A helical protein surface offers a binder few backbone edges to pair with, so recognition depends mostly on side chains. The site considered here mixes glycines, alanines and leucines with acidic and basic residues, and a binder has to cover its nonpolar parts without stranding a charge away from water. The target is a MarR family winged helix-turn-helix transcriptional regulator from Glycomyces, and the binder is a nanobody. All structures and binding outcomes described here come from computer prediction, not from experiment.

Target sequence: METPAEPRFGHSDPTPEQLRAQFGRLLGMTAGHTQRIVNGALADVGARKYHFAVLATLDEFGPSSQAQLSDRTGIYRSDLVATVNELAADGYVRREADPGDRRRNVVSMTEAGGERLGQLAAILTRTNAAILAPFDAEERERLTGLLHRLLEHVADRGSW

Starting nanobody: EVQLVESGGGLVQAGGSLRLFCAASGFTFSKYMMAWLRQAPGKRREWVALIAGGSYAWYADSVKDRFTISRDNAKNTVSLQMNSLKPEDTAIYFCARIRYFDIDLWGQGTQVTVSS

Residues are numbered sequentially along each chain, not by an antibody convention. At the start, the binder's CDR2 lies along a target helix, with S55 hydrogen bonding to E115 and L50, A52, Y56 and W58 covering the stretch from G118 to R126. In CDR3, I98 meets target T125, F101 sits against target F52, A121, L124 and T125, and D102 forms a salt bridge with target R140. Binder M33 and W47 touch target A121 and A129, respectively. This design is the first running best.

The first design combines S55A and Y56K in CDR2, and is predicted to impair binding severely. Alanine cannot make the side-chain hydrogen bond to target E115, and lysine replaces a ring that covered target G118, Q119 and A122. No reliable pose emerges, so neither loss can be singled out.

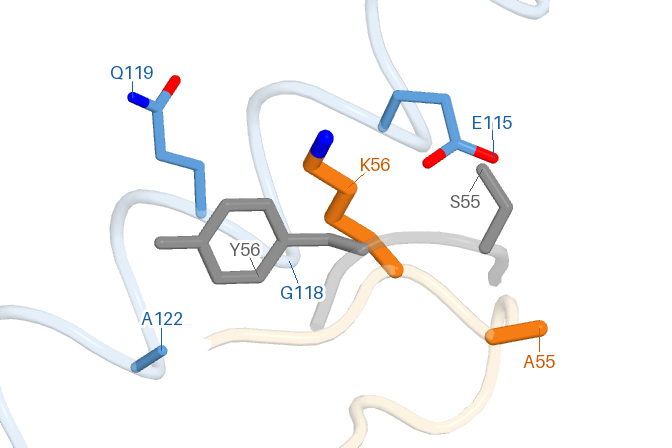
S55A and Y56K laid onto the earlier pose near target E115, G118, Q119 and A122, with old side chains gray, new ones orange and target residues blue. Dashes in these pictures mark polar contacts in a single prediction; the text follows the consensus of the predictions, so the two can differ.

With S55Q and W58N, the modelled interaction gets weaker. Glutamine fails to keep the serine's bonds to target E115. Asparagine touches target A122 and hydrogen bonds to R126, where tryptophan had packed, but that bond apparently cannot repay the combined losses.

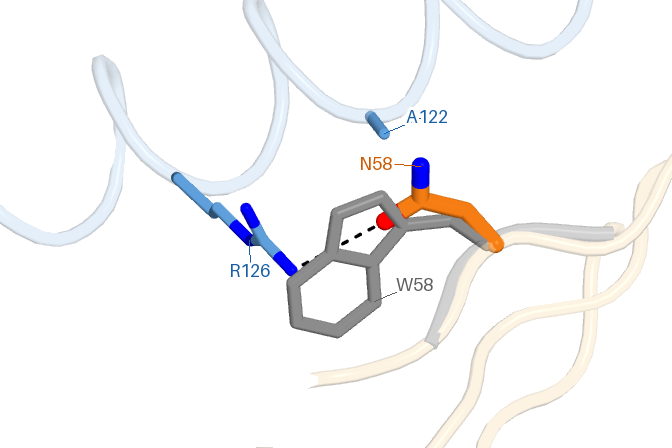
W58N beside target A122 and R126, with the old binder laid onto the new pose.

A52M and D102M together are predicted to improve binding. Alanine reached only target G118, whereas methionine spans L117, G118 and A121. In CDR3, M102 gives up the salt bridge to target R140 and rests on L132. The pose shifts: binder S55 loses a hydrogen bond to E115, Y56 moves from Q119 toward G114, and W58 gains Q119 and A122. Wider nonpolar coverage plausibly explains the gain, though the substitutions share the credit. This becomes the running best.

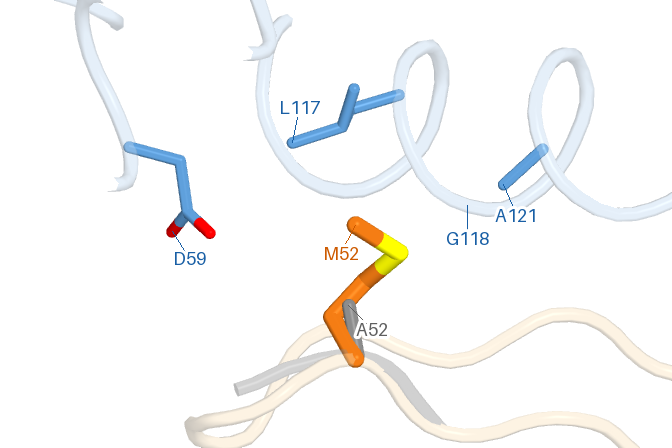
A52M among target D59, L117, G118 and A121, with the old binder laid onto the new pose.

When Y56K is paired with R99N, the modelled interface deteriorates. In the running best, Y56 lies on target M109 and G114, and lysine keeps only G114. Binder R99 merely grazes target E141, and asparagine finds no lasting partner. Lost ring packing is a possible cause. Binder M52 also slips off target G118.

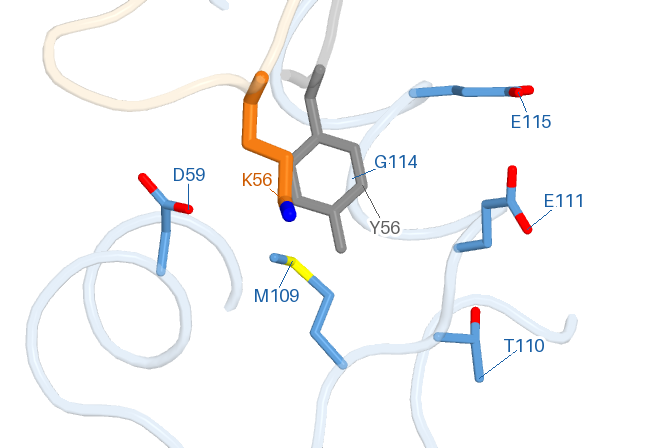
Y56K near target D59, M109, E111, G114 and E115.

Y56E with F101M makes the modelled interaction much weaker. Methionine preserves what F101 does in this pose, packing against target F52, A121 and L124 and making a backbone hydrogen bond to N128. Glutamate loses target M109 and brings negative charge toward D59, E111 and E115. Repulsion is a reasonable suspicion, although the methionine may contribute too.

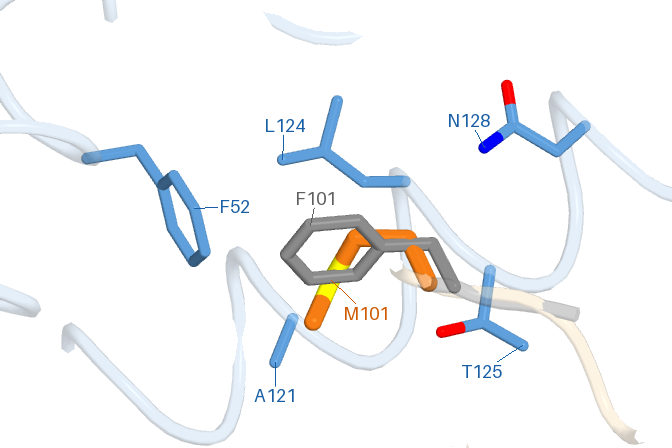
F101M among target F52, A121, L124, T125 and N128.

L50F and I98L are predicted to impair binding greatly. Phenylalanine meets the same target A121 and A122 as leucine did, while L98 nearly loses T125. Binder M33 and W47 lose contacts as CDR2 gains others at target F52 and D59. Both substitutions remain hydrophobic, which suggests that shape matters against this helix.

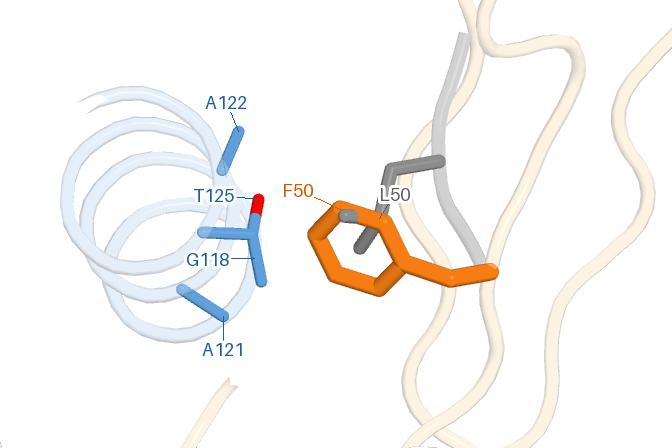
L50F facing target G118, A121, A122 and T125.

The next design carries Y56T and R99Y, and its modelled interface deteriorates. Threonine hydrogen bonds to target D59 and touches G114 and L117, but leaves M109. Binder Y99 only brushes target H148, which its neighbour Y100 now contacts. The added contacts may be worth less than the ring's coverage of M109.

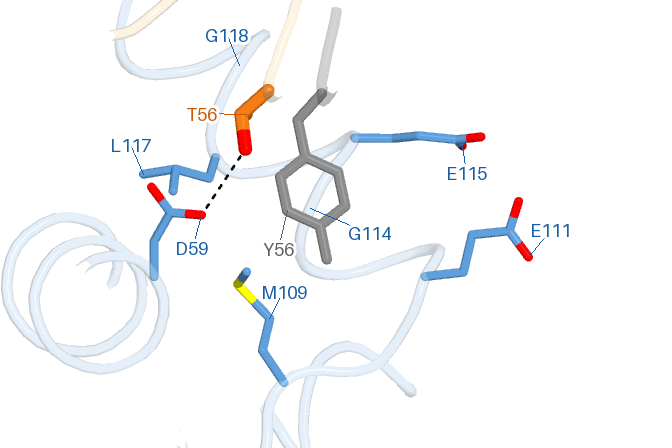
Y56T near target D59, M109, G114 and L117.

With L50W and Y56R, the modelled interaction becomes far weaker. There is no dependable pose from which to read new contacts. Tryptophan may be too bulky for the place leucine occupies against target A121 and A122, but arginine also removes the ring from M109 and G114, so the cause stays open.

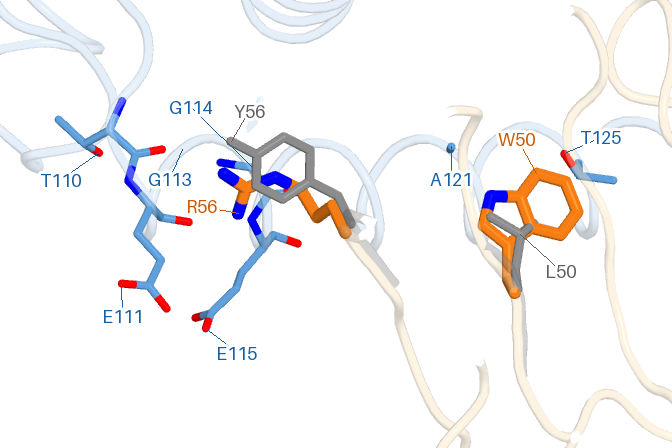
L50W and Y56R laid onto the earlier pose near target E111, G114, E115, A121 and T125.

I98L with M102D is predicted to impair binding sharply. Aspartate restores the salt bridge to target R140 at the expense of L132 packing. L98 still touches target T125, and binder Y100 gains T144 and H148, while M33 loses A121. An exposed ion pair may be worth less than methionine's nonpolar contact, but I98L now appears in a second heavily weakened design and could also be responsible.

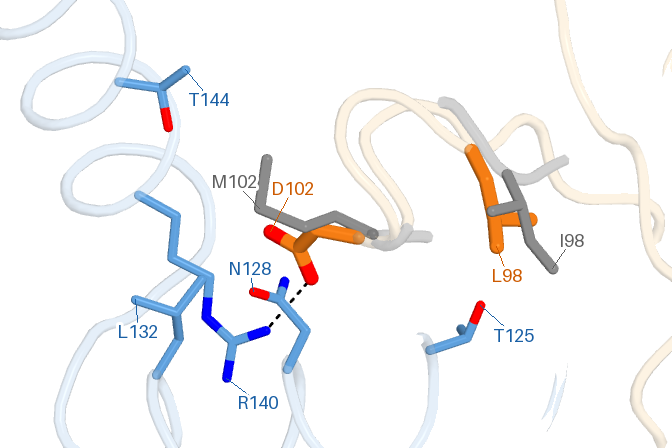
I98L and M102D with target T125, N128, L132, R140 and T144.

Introducing R99K and F101H weakens the modelled interaction. Lysine has no stable contact. Histidine retains target F52, L124 and the backbone bond to N128, but no longer reaches A121. A smaller, more polar ring probably suits this nonpolar patch less well.

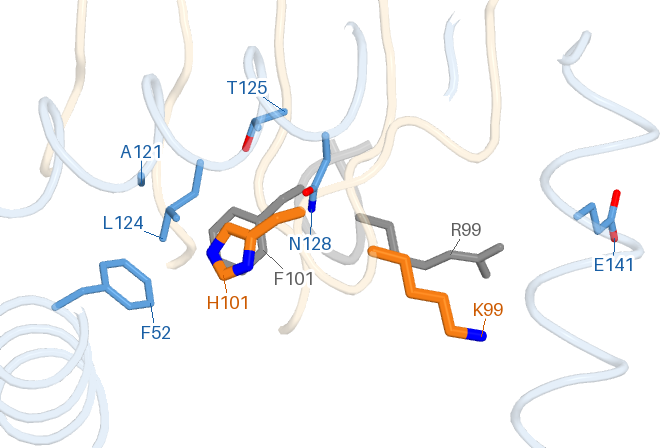
R99K and F101H with target F52, A121, L124, N128 and E141.

R99Y with F101L leaves predicted binding about the same, and the running best stands. Y99 makes no persistent contact, while leucine keeps target F52, A121, L124 and the bond to N128, so an aromatic ring seems dispensable here. Binder M52 leaves target G118, as it does in most of the weaker variants, making that loss a poor explanation for them.

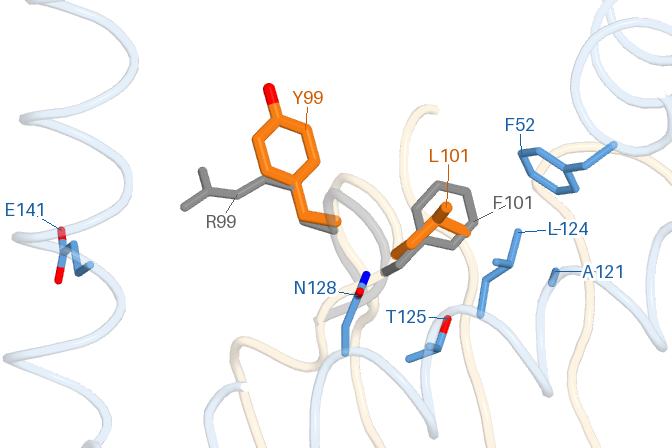
R99Y and F101L with target F52, A121, L124, N128 and E141.

For Y100F and F101E, the modelled interface deteriorates. Binder Y100 only skimmed target N128, whereas F100 packs against T144 and H148, and M102 also gains T144. Glutamate, however, loses target A121 and sits beside F52 and L124. The cost of placing a carboxylate there may outweigh the extra packing.

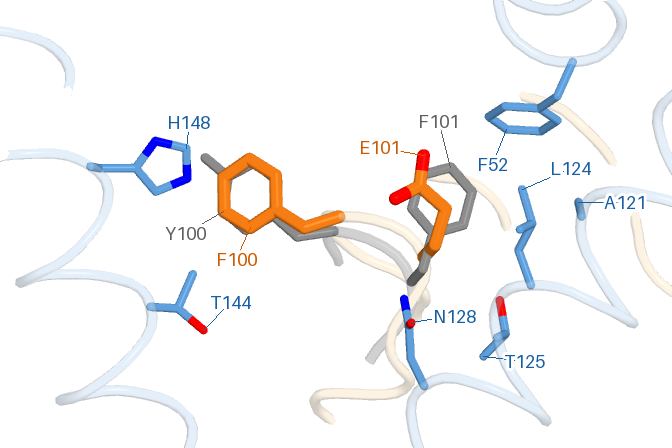
Y100F and F101E with target F52, A121, L124, N128, T144 and H148.

M52R and F101Y are predicted to impair binding. Tyrosine keeps the phenylalanine's contacts. Arginine forms a salt bridge with target D59 and still touches L117 and G118, but gives up A121. The contacts point toward binder position 52, where charge may be a poor exchange for methionine's fit.

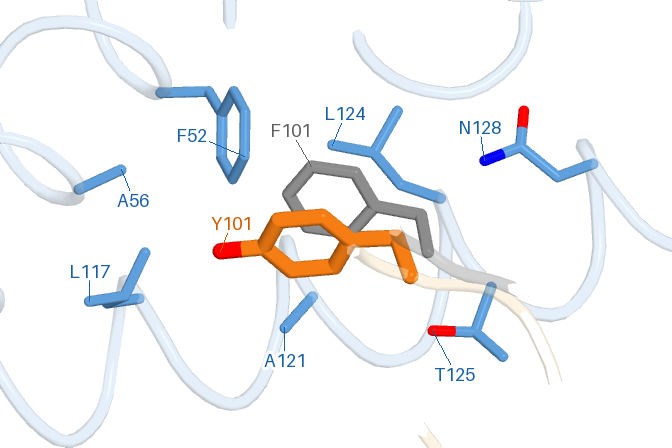
F101Y among target F52, A56, L117, A121, L124 and N128.

Combining R99K with F101N makes the modelled interaction weaker. Lysine again finds no partner, and binder M102 picks up target T144. Like histidine and glutamate, asparagine holds target F52, L124 and N128 but loses A121. The backbone bond survives these different side chains, so it is probably the packing that distinguishes them.

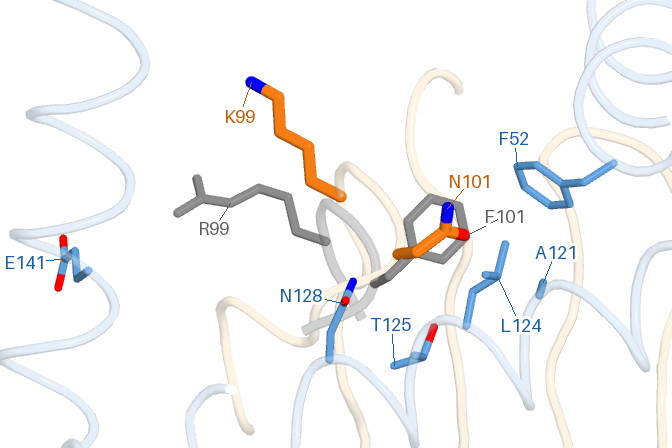
R99K and F101N with target F52, A121, L124, N128 and E141.

With R99Y and F101Y, the modelled interface is essentially unchanged, and neither is carried forward. Y99 stays clear of the target, and Y101 reproduces the phenylalanine's packing and backbone bond. That tolerance strengthens the inference that M52R caused the earlier decline.

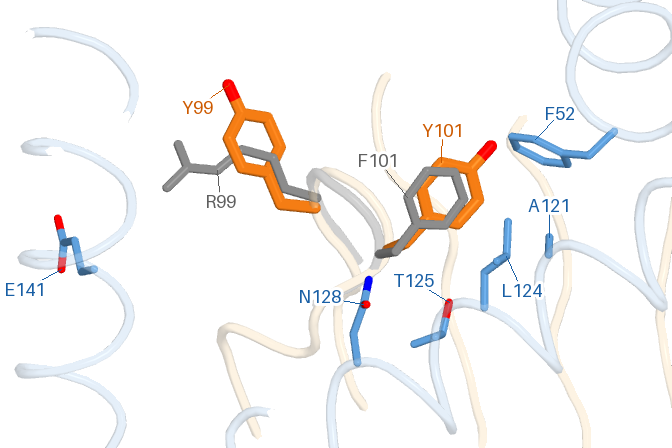
R99Y and F101Y with target F52, A121, L124, N128 and E141.

R99Y with F101K is predicted to impair binding drastically. The binder has no trustworthy pose. Because R99Y is tolerated alongside leucine or tyrosine at position 101, the comparison isolates the lysine, whose charge is probably costly to bury against target F52 and L124.

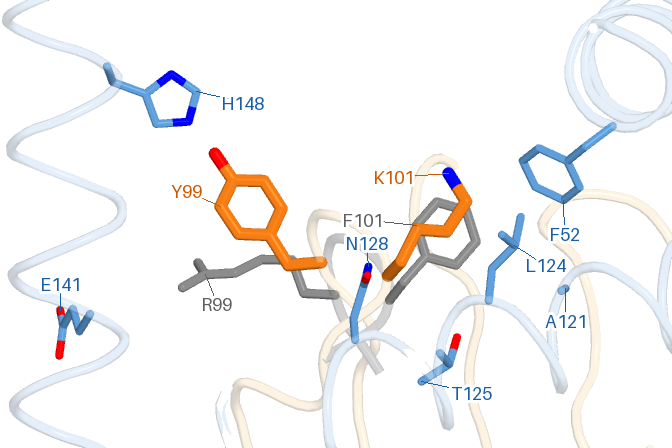
R99Y and F101K laid out near target F52, A121, L124, N128, E141 and H148.

With G54S and Y56K, the modelled interaction gets stronger. Glycine had no steady contact, but serine hydrogen bonds to target D59. Lysine trades target M109 for a salt bridge to the same aspartate and keeps G114, while binder M33 loses A121. Y56K made no such bridge when paired with R99N, so serine may help organize the loop around D59. Both substitutions enter the running best.

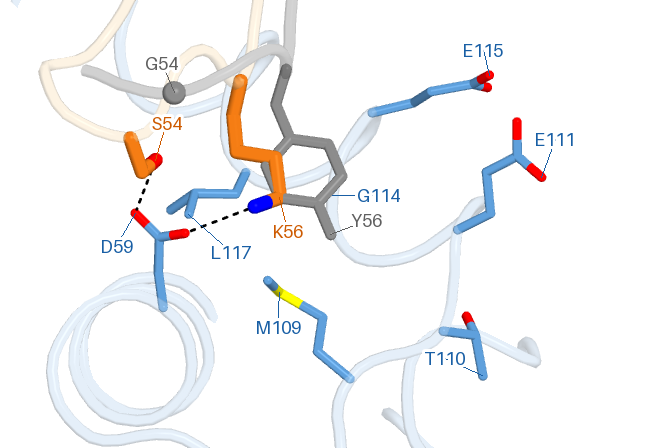
G54S and Y56K near target D59, M109, E111, G114 and E115.

M34F and K56Y are predicted to improve binding further. The restored tyrosine gives up the salt bridge and packs against target D59, M109 and G114, with binder S54 still bonded to D59. Position 34, in CDR1, has no steady target contact before or after, so contacts cannot explain any part it plays. The lysine is evidently not required, though the gain cannot be assigned to tyrosine alone. This design becomes the running best.

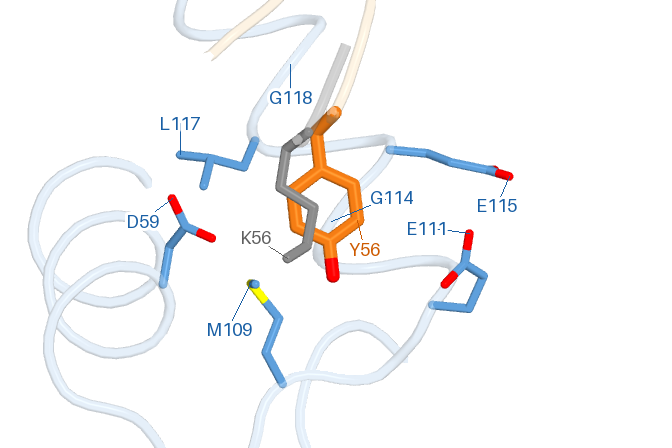
K56Y near target D59, M109, G114, L117 and G118.

That design is the best overall. It differs from the start by M34F, A52M, G54S and D102M, and its predicted binding is far stronger, with a confidently modelled interface.

Best nanobody: EVQLVESGGGLVQAGGSLRLFCAASGFTFSKYMFAWLRQAPGKRREWVALIMGSSYAWYADSVKDRFTISRDNAKNTVSLQMNSLKPEDTAIYFCARIRYFMIDLWGQGTQVTVSS

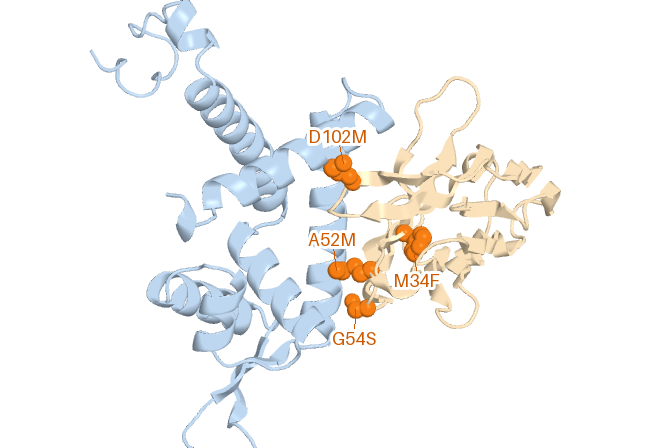
The whole complex, with the target pale blue, the binder pale orange and side chains that differ from the start as orange spheres.

The predictions favor broad nonpolar coverage of the target helix running from G114 to L132, with a polar anchor at D59. In CDR2, that means methionine at binder position 52 against target L117 and A121, serine at 54 bonding to D59, and tyrosine at 56 over M109 and G114. Binder W47, L50, W58 and I98 cover the surface around target A122, T125 and R126. In CDR3, position 101 suits phenylalanine, leucine or tyrosine against target F52, A121 and L124, and methionine at 102 reaches L132. Position 99 appears to contribute little.

The predictions discourage charged or small polar side chains at binder position 101 and, less certainly because these changes come in pairs, large aromatics at 50, leucine at 98 and an acid at 56. A salt bridge alone is no reason to keep a substitution: the best modelled design does without those seen at positions 52, 56 and 102 and has uncharged, well-packed side chains in their place.